A phenylalanine on a loop, just ahead of a helical stretch rich in methionine and valine, marks this largely hydrophobic site on a DUF2780 domain-containing protein from Campylobacterales. The binder is a helical minibinder of 70 residues. Every structure and outcome here comes from computation, and none from measurement.

Target sequence: MRSLTLAALLLLSSNAGAFDFGSMMQNVAPVANAVAPVADEKLLSNPLIKNLTTTLGVTPTQAIGGTAAILNDTKAKMSPADFMALTKQVPQAGTLLAAAPAGMLKLGGVGSQFSFLGMDPSMVTKFSPLVLEYLQSGATPGMDKILSAAFAQ

Starting binder: SAAALAGPFNMEEYMILLQARRMIRRELRRLDRAEPSEENREHKEFLENVLEYIEELIEILELRRRREQQ

Predicted structure:
Amino acid sequence: MRSLTLAALLLLSSNAGAFDFGSMMQNVAPVANAVAPVADEKLLSNPLIKNLTTTLGVTPTQAIGGTAAILNDTKAKMSPADFMALTKQVPQAGTLLAAAPAGMLKLGGVGSQFSFLGMDPSMVTKFSPLVLEYLQSGATPGMDKILSAAFAQ
Amino acid sequence: SAAALAGPFNMEEYMILLQARRMIRRELRRLDRAEPSEENREHKEFLENVLEYIEELIEILELRRRREQQ
Repeated sequence: MRSLTLAALLLLSSNAGAFDFGSMMQNVAPVANAVAPVADEKLLSNPLIKNLTTTLGVTPTQAIGGTAAILNDTKAKMSPADFMALTKQVPQAGTLLAAAPAGMLKLGGVGSQFSFLGMDPSMVTKFSPLVLEYLQSGATPGMDKILSAAFAQ
Repeated sequence: SAAALAGPFNMEEYMILLQARRMIRRELRRLDRAEPSEENREHKEFLENVLEYIEELIEILELRRRREQQ
């Protein structure tokens, strides 16, 4: 469910007197962050979260939530054994994945999850290399290649 | 999470979520009456997932409201 599904929703919402998903989400996303923040204060000191906030200008909640969305997508593109090995090598990957609101990760694909966090879906392409670099910096050389393949998909 | 349930009740946040729920429910009813298509099916499934998440947030705020009234 990549950018095509989100584009289809935007097209449908442009009907006269019709449902405007984009305007609704502009109002909902900050409330969702306020009501159920991605709230582990220990994650605020994480080097990836700091890098994302300073480099991309996103909030810490957006950085944590977007990282969790990408990690969930990455998990689906790896064998369970490989993902388990990743979380042993990079324990914060498991912590960051677990930090997402459970309902958010059910929202279609990564692009839709970014929209729910208040980010343009194109931000996925800006997050991805920073997340990959972070994971590879903590991973073994064997895992490094597995991560590169998963992120190339 | 337990931390999310402990936060304060905010009426403005609650009203925004209630409005969003109403908007999504109305759109889902429209899609239920629309001609079946893959596009409409995917749109409906997406909105059902958004609705579920919004309802979770509403429930959190309602629990906070009840707690603050004790």

In the starting model, the binder's second helix lies along target F19, the loop phenylalanine, and target M24, N27 and V31. Its third helix covers target F21, A32 and V35 and reaches across to G103, K106 and F116. Each trial makes one edit to the parent sequence, meaning the best design up to that point.

Trial 1 evaluates E27I, and this binder is predicted to bind far more weakly than the parent sequence. Binder E27, on the second helix, rests against target F19. With isoleucine there, the binder can no longer be placed on the target with confidence. A hydrophobic residue might seem a natural partner for an aromatic ring, but the position may need the reach, flexibility or polar tip of glutamate. E27 stays.

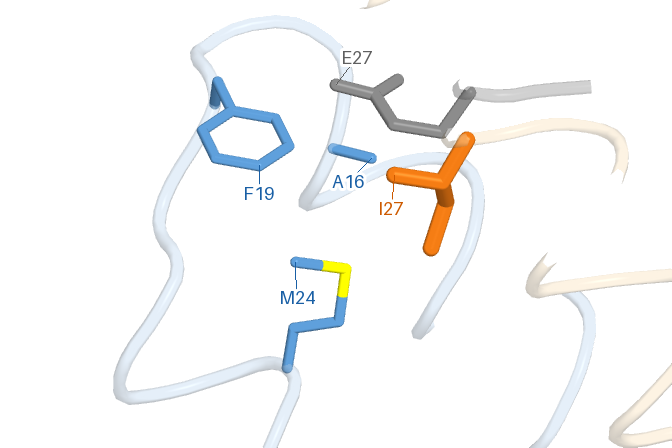
Binder edit E27I near target A16, F19 and M24, with the old side chain in gray, the new one in orange and target residues in blue. Throughout, dashed lines are the polar contacts of just the one model drawn; a bond that most other predictions lack is treated as absent in the text.

When it comes to A20P, in trial 2, predicted binding gets worse. Binder A20 sits in the second helix against target M24. Proline keeps that contact and adds target V28, but binder E27 comes away from target F19. Proline cannot donate a backbone hydrogen bond and tends to bend a helix, which probably costs more than the added contact returns. Alanine is retained.

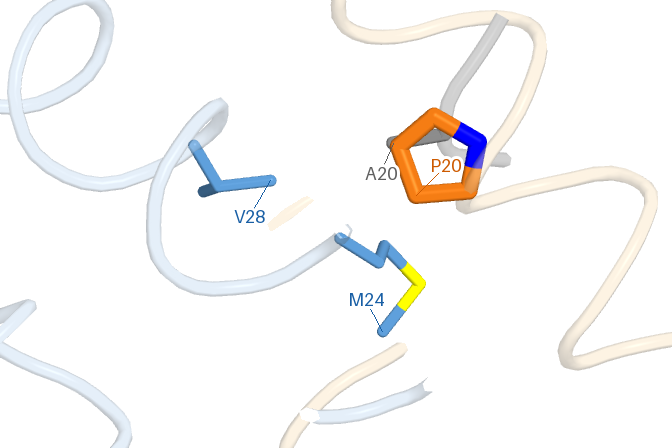
Binder edit A20P beside target M24 and V28.

Trial 3 sets the E56S variant against the parent sequence, and the variant is predicted to bind far tighter. Binder E56, on the third helix, only grazes target G103, and serine makes no lasting contact with the target. Elsewhere, binder V50 gains target M25. One reading is that a long, charged side chain hinders the approach to the target loop, and that shortening it lets the helix settle. E56S is carried forward.

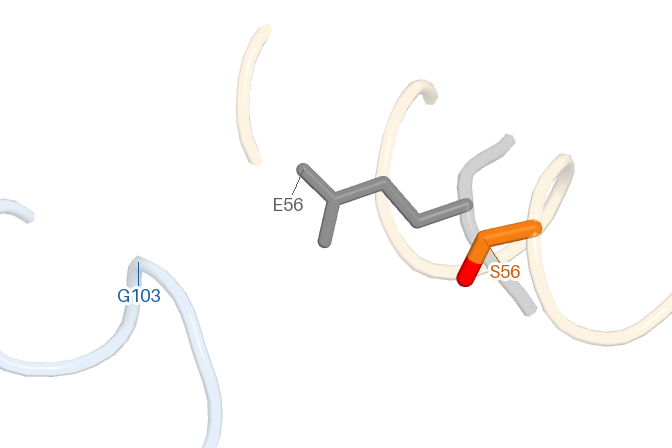
Binder edit E56S near target G103.

The predicted consequence of E13H, in trial 4, is greatly weakened binding. Glutamate and histidine both touch target V31 from the second helix, but the binder shifts on the target. Binder A4 picks up target P37, while binder N49 loses target L107 and binder V50 loses target M25. The ring may fit poorly here, moving the binder enough to disturb the third helix's packing. The edit is dropped.

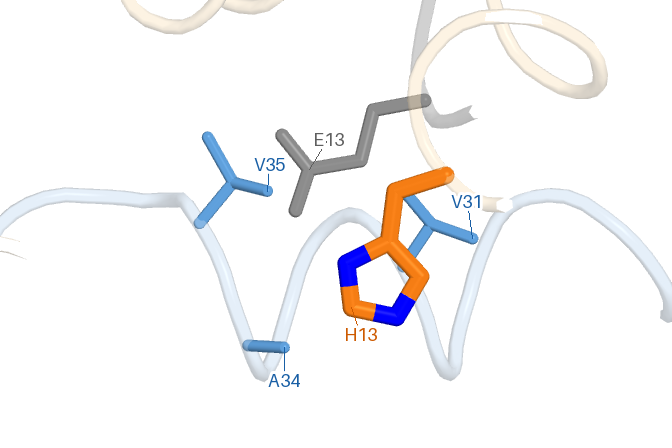
Binder edit E13H with target V31, A34 and V35.

Binding after M23E, in trial 5, is predicted to be stronger. Binder M23, on the second helix, touches target F19 and M24, whereas glutamate keeps only M24. The contacts alone do not explain the gain. Possibly the position is partly exposed, so that glutamate can lay its aliphatic stem against the target while its charge stays in water. M23E joins E56S in the parent sequence.

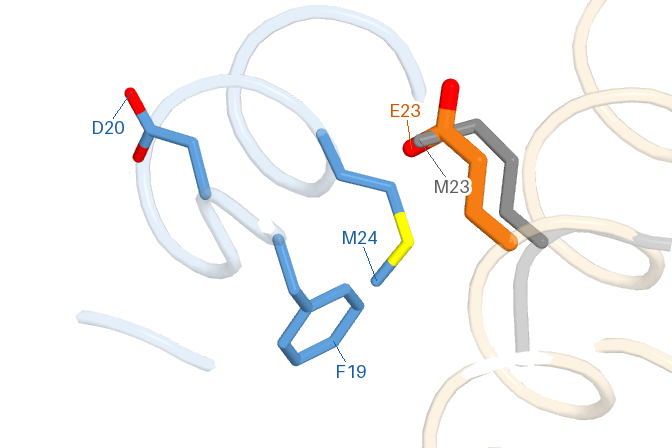
Binder edit M23E with target F19, D20 and M24.

It is V50L that is evaluated in trial 6, and the result is modelled as a far looser binder than the parent sequence. Binder V50, on the third helix, nestles among target F21, M25 and F116. Leucine keeps both phenylalanines but trades M25 for L107, and the binder changes position. Some new contacts form, while binder E23, L47 and N49 lose target M24, F21 and L107, respectively. The pocket appears sized for valine, with little room for another carbon. V50 stays.

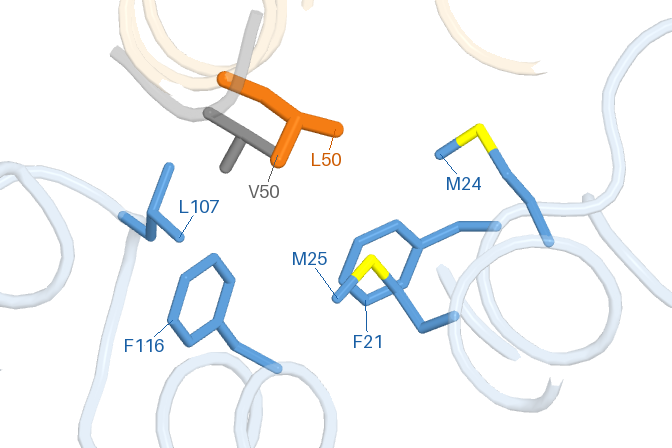
Binder edit V50L among target F21, M24, M25, L107 and F116.

Trial 7 evaluates L17F, and this binder is expected to bind far more weakly than the parent sequence. Binder L17, on the second helix, meets target V31, and phenylalanine spreads over V28, A32 and V35 as well. Other contacts rearrange, and the losses include binder I16 with target N27, binder E23 with target M24 and binder V50 with target M25. The ring plausibly acts as a wedge, touching more locally while spoiling the wider fit. Leucine is kept.

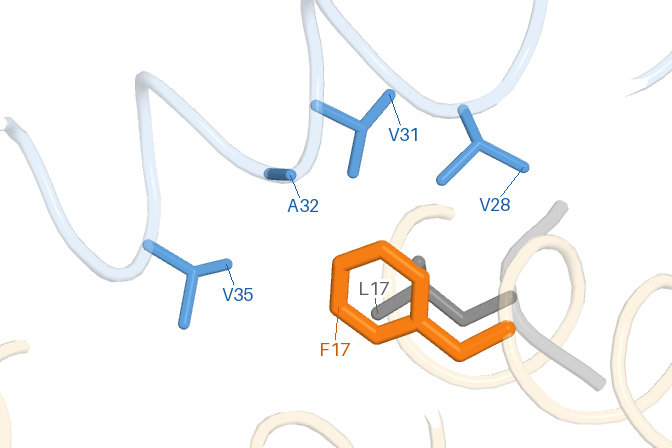
Binder edit L17F facing target V28, V31, A32 and V35.

As for Y53D, in trial 8, computed binding gets much worse. Binder Y53 extends from the third helix to target A32 and F116, bridging parts of the site that are distant in sequence. The aspartate variant yields no reliable bound arrangement. Aspartate is probably too short to span this surface, and it would put a charge against nonpolar side chains. Tyrosine remains.

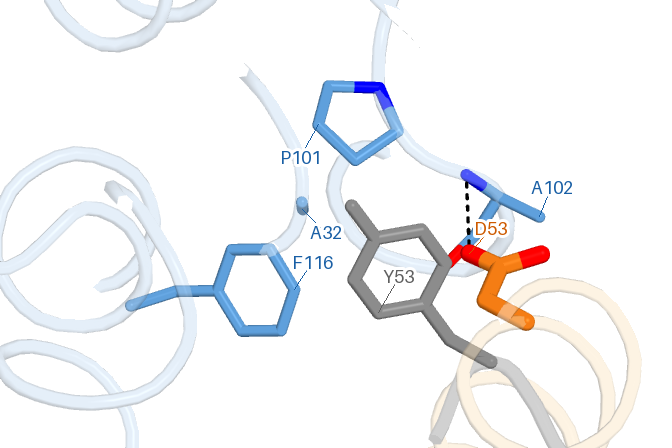
Binder edit Y53D with target A32, P101, A102 and F116.

Trial 9 compares the E23L variant with the parent sequence, and the variant is predicted to bind much more weakly. Both side chains touch target M24, so the contacts offer no explanation. Glutamate has now outperformed both methionine and leucine at binder position 23, which suggests that this part of the second helix prefers a polar or negatively charged end group. E23 is retained.

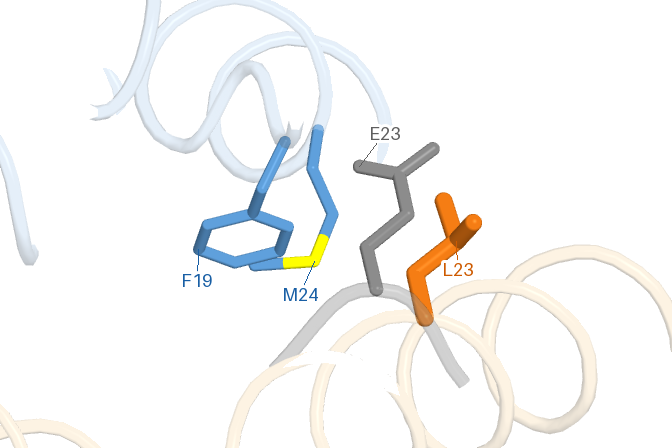
Binder edit E23L beside target F19 and M24.

The consequence of N49I, in trial 10, is strengthened binding in the prediction. Binder N49, on the third helix, hydrogen-bonds to the backbone of target K106 in the starting design, but in the parent sequence it simply leans on target L107. Isoleucine holds L107 and adds target G103 and K106. A nonpolar side chain likely suits the leucine and the aliphatic part of the lysine better than an amide does. N49I is carried forward with E56S and M23E.

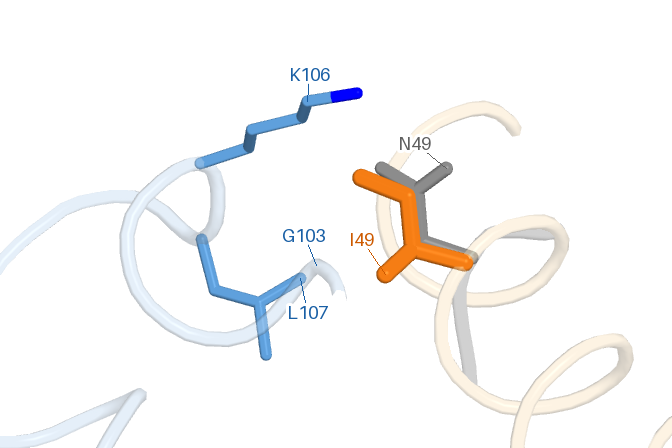
Binder edit N49I with target G103, K106 and L107.

Predicted binding after L47M, in trial 11, is about the same. Binder L47, on the third helix, touches target F19, and methionine reaches target F21 too. Either hydrophobic side chain seems adequate beside these rings, with the longer reach perhaps offset by the cost of ordering a more flexible residue. The parent sequence keeps leucine.

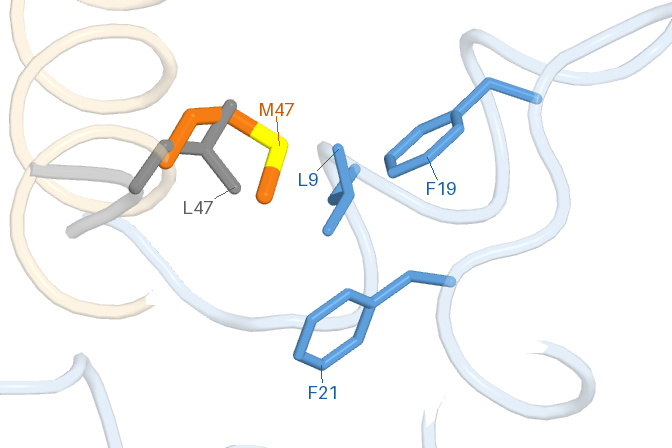
Binder edit L47M with target L9, F19 and F21.

It is F46A that is evaluated in trial 12, and the resulting binder is predicted to be about as tight as the parent sequence. Binder F46, on the third helix, covers target F21, L107 and S112. Alanine gives these up and meets target L12, while binder R30 forms a hydrogen bond to target S14 and binder H43 touches target L11. These new contacts with the target's N-terminal stretch may compensate for the missing ring, so the tie need not mean that the ring contributes nothing. F46 stays.

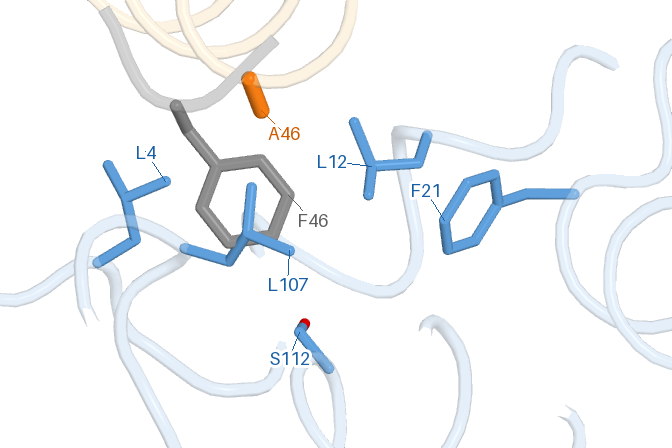
Binder edit F46A with target L4, L12, F21, L107 and S112.

Trial 13 evaluates L57V, and this binder is computed to bind far more weakly than the parent sequence. Leucine and valine both contact target A32 and V35 from the third helix. However, binder I16 moves from target N27 to V28, and binder V50 loses target M25. The shorter, beta-branched valine may change the spacing between binder and target, and it is also less favorable in a helix. The edit is dropped.

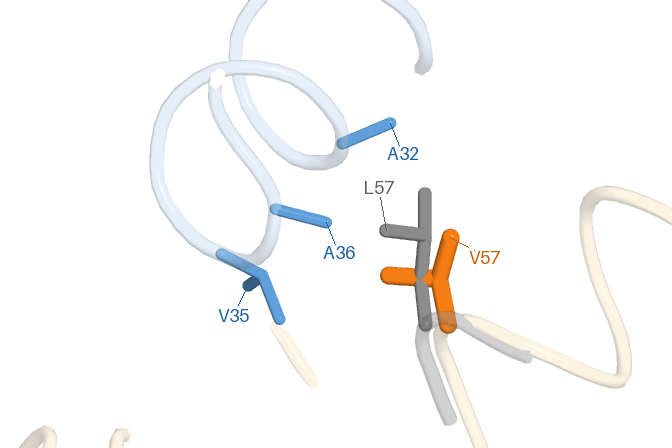
Binder edit L57V against target A32, V35 and A36.

When it comes to R64W, in trial 14, predicted binding stays roughly where it was. Binder R64, late in the third helix, donates a hydrogen bond to the backbone of target V35. Tryptophan lies against the same valine instead. The exchange of a polar interaction for a nonpolar one appears about even at this edge of the interface, and arginine is kept.

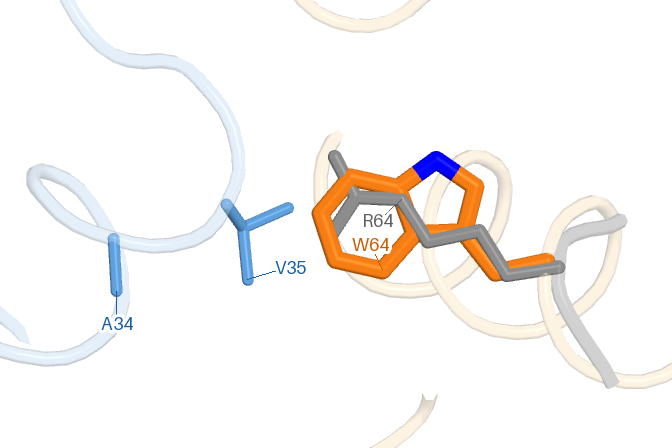
Binder edit R64W near target A34 and V35.

Trial 15 sets the I60M variant against the parent sequence, and they are predicted to bind about equally. Binder I60, on the third helix, touches target V35. Methionine extends to target A36 as well, and binder R64 gains a packing contact with V35. This extra peripheral contact seems to be worth little, and isoleucine remains.

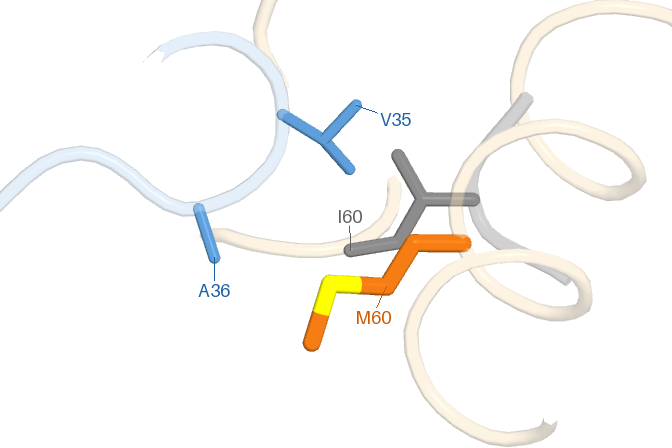
Binder edit I60M beside target V35 and A36.

The predicted consequence of E13S, in trial 16, is essentially preserved binding. Serine touches target V31 just as binder E13 does. Neither the charge nor the length of glutamate therefore seems necessary, and the earlier loss with histidine more likely reflects the ring that is added than the carboxylate that is removed. The parent sequence is unchanged.

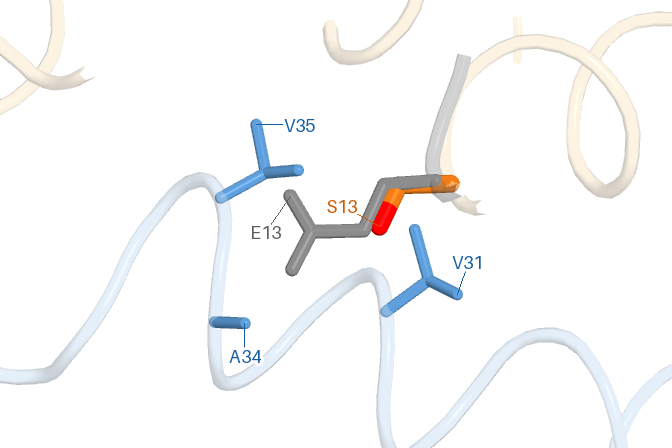
Binder edit E13S with target V31, A34 and V35.

The best design overall carries M23E, N49I and E56S. It is predicted to bind far better than the starting binder, and its interface is modelled with confidence.

Final binder: SAAALAGPFNMEEYMILLQARREIRRELRRLDRAEPSEENREHKEFLEIVLEYIESLIEILELRRRREQQ

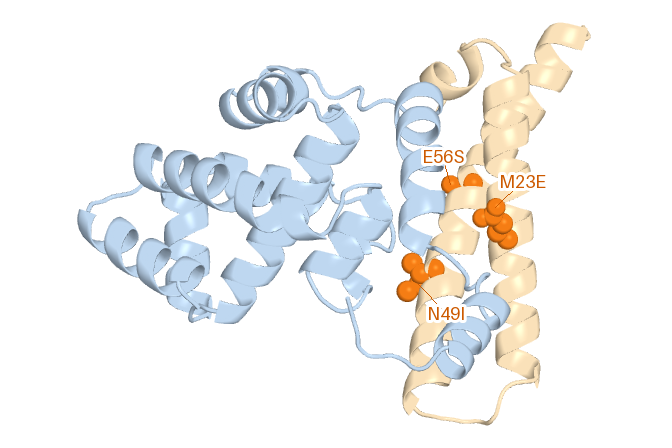
The whole final complex, with the target in pale blue, the binder in pale orange and the side chains changed by M23E, N49I and E56S as orange spheres.

For this target, the predictions favor a closely fitted hydrophobic face built from two helices. They favor valine at binder position 50 among target F21, M25 and F116, and tyrosine at 53 across target A32 and F116. Leucine suits position 17 against target V31 and position 57 against target A32 and V35. Isoleucine at 49 extends that face toward target G103, K106 and L107, and alanine at 20 sits well against target M24. The contact between binder V50 and target M25 is worth watching, since it appears with a large predicted gain and vanishes in several large losses, though no trial isolates it as the cause.

Around this core, the predictions favor polar residues: glutamate at binder positions 23 and 27, beside target M24 and F19, and a small serine at 56. Binder positions 46, 47, 60 and 64 each tolerate the one alternative tried, and position 13 accepts serine. The predictions argue against added bulk at 17 or 50, valine at 57, aspartate at 53, proline at 20, histidine at 13 and branched hydrophobic residues at 23 or 27. Above all, they favor side chains that preserve the seating of both helices over those that merely touch more of the target.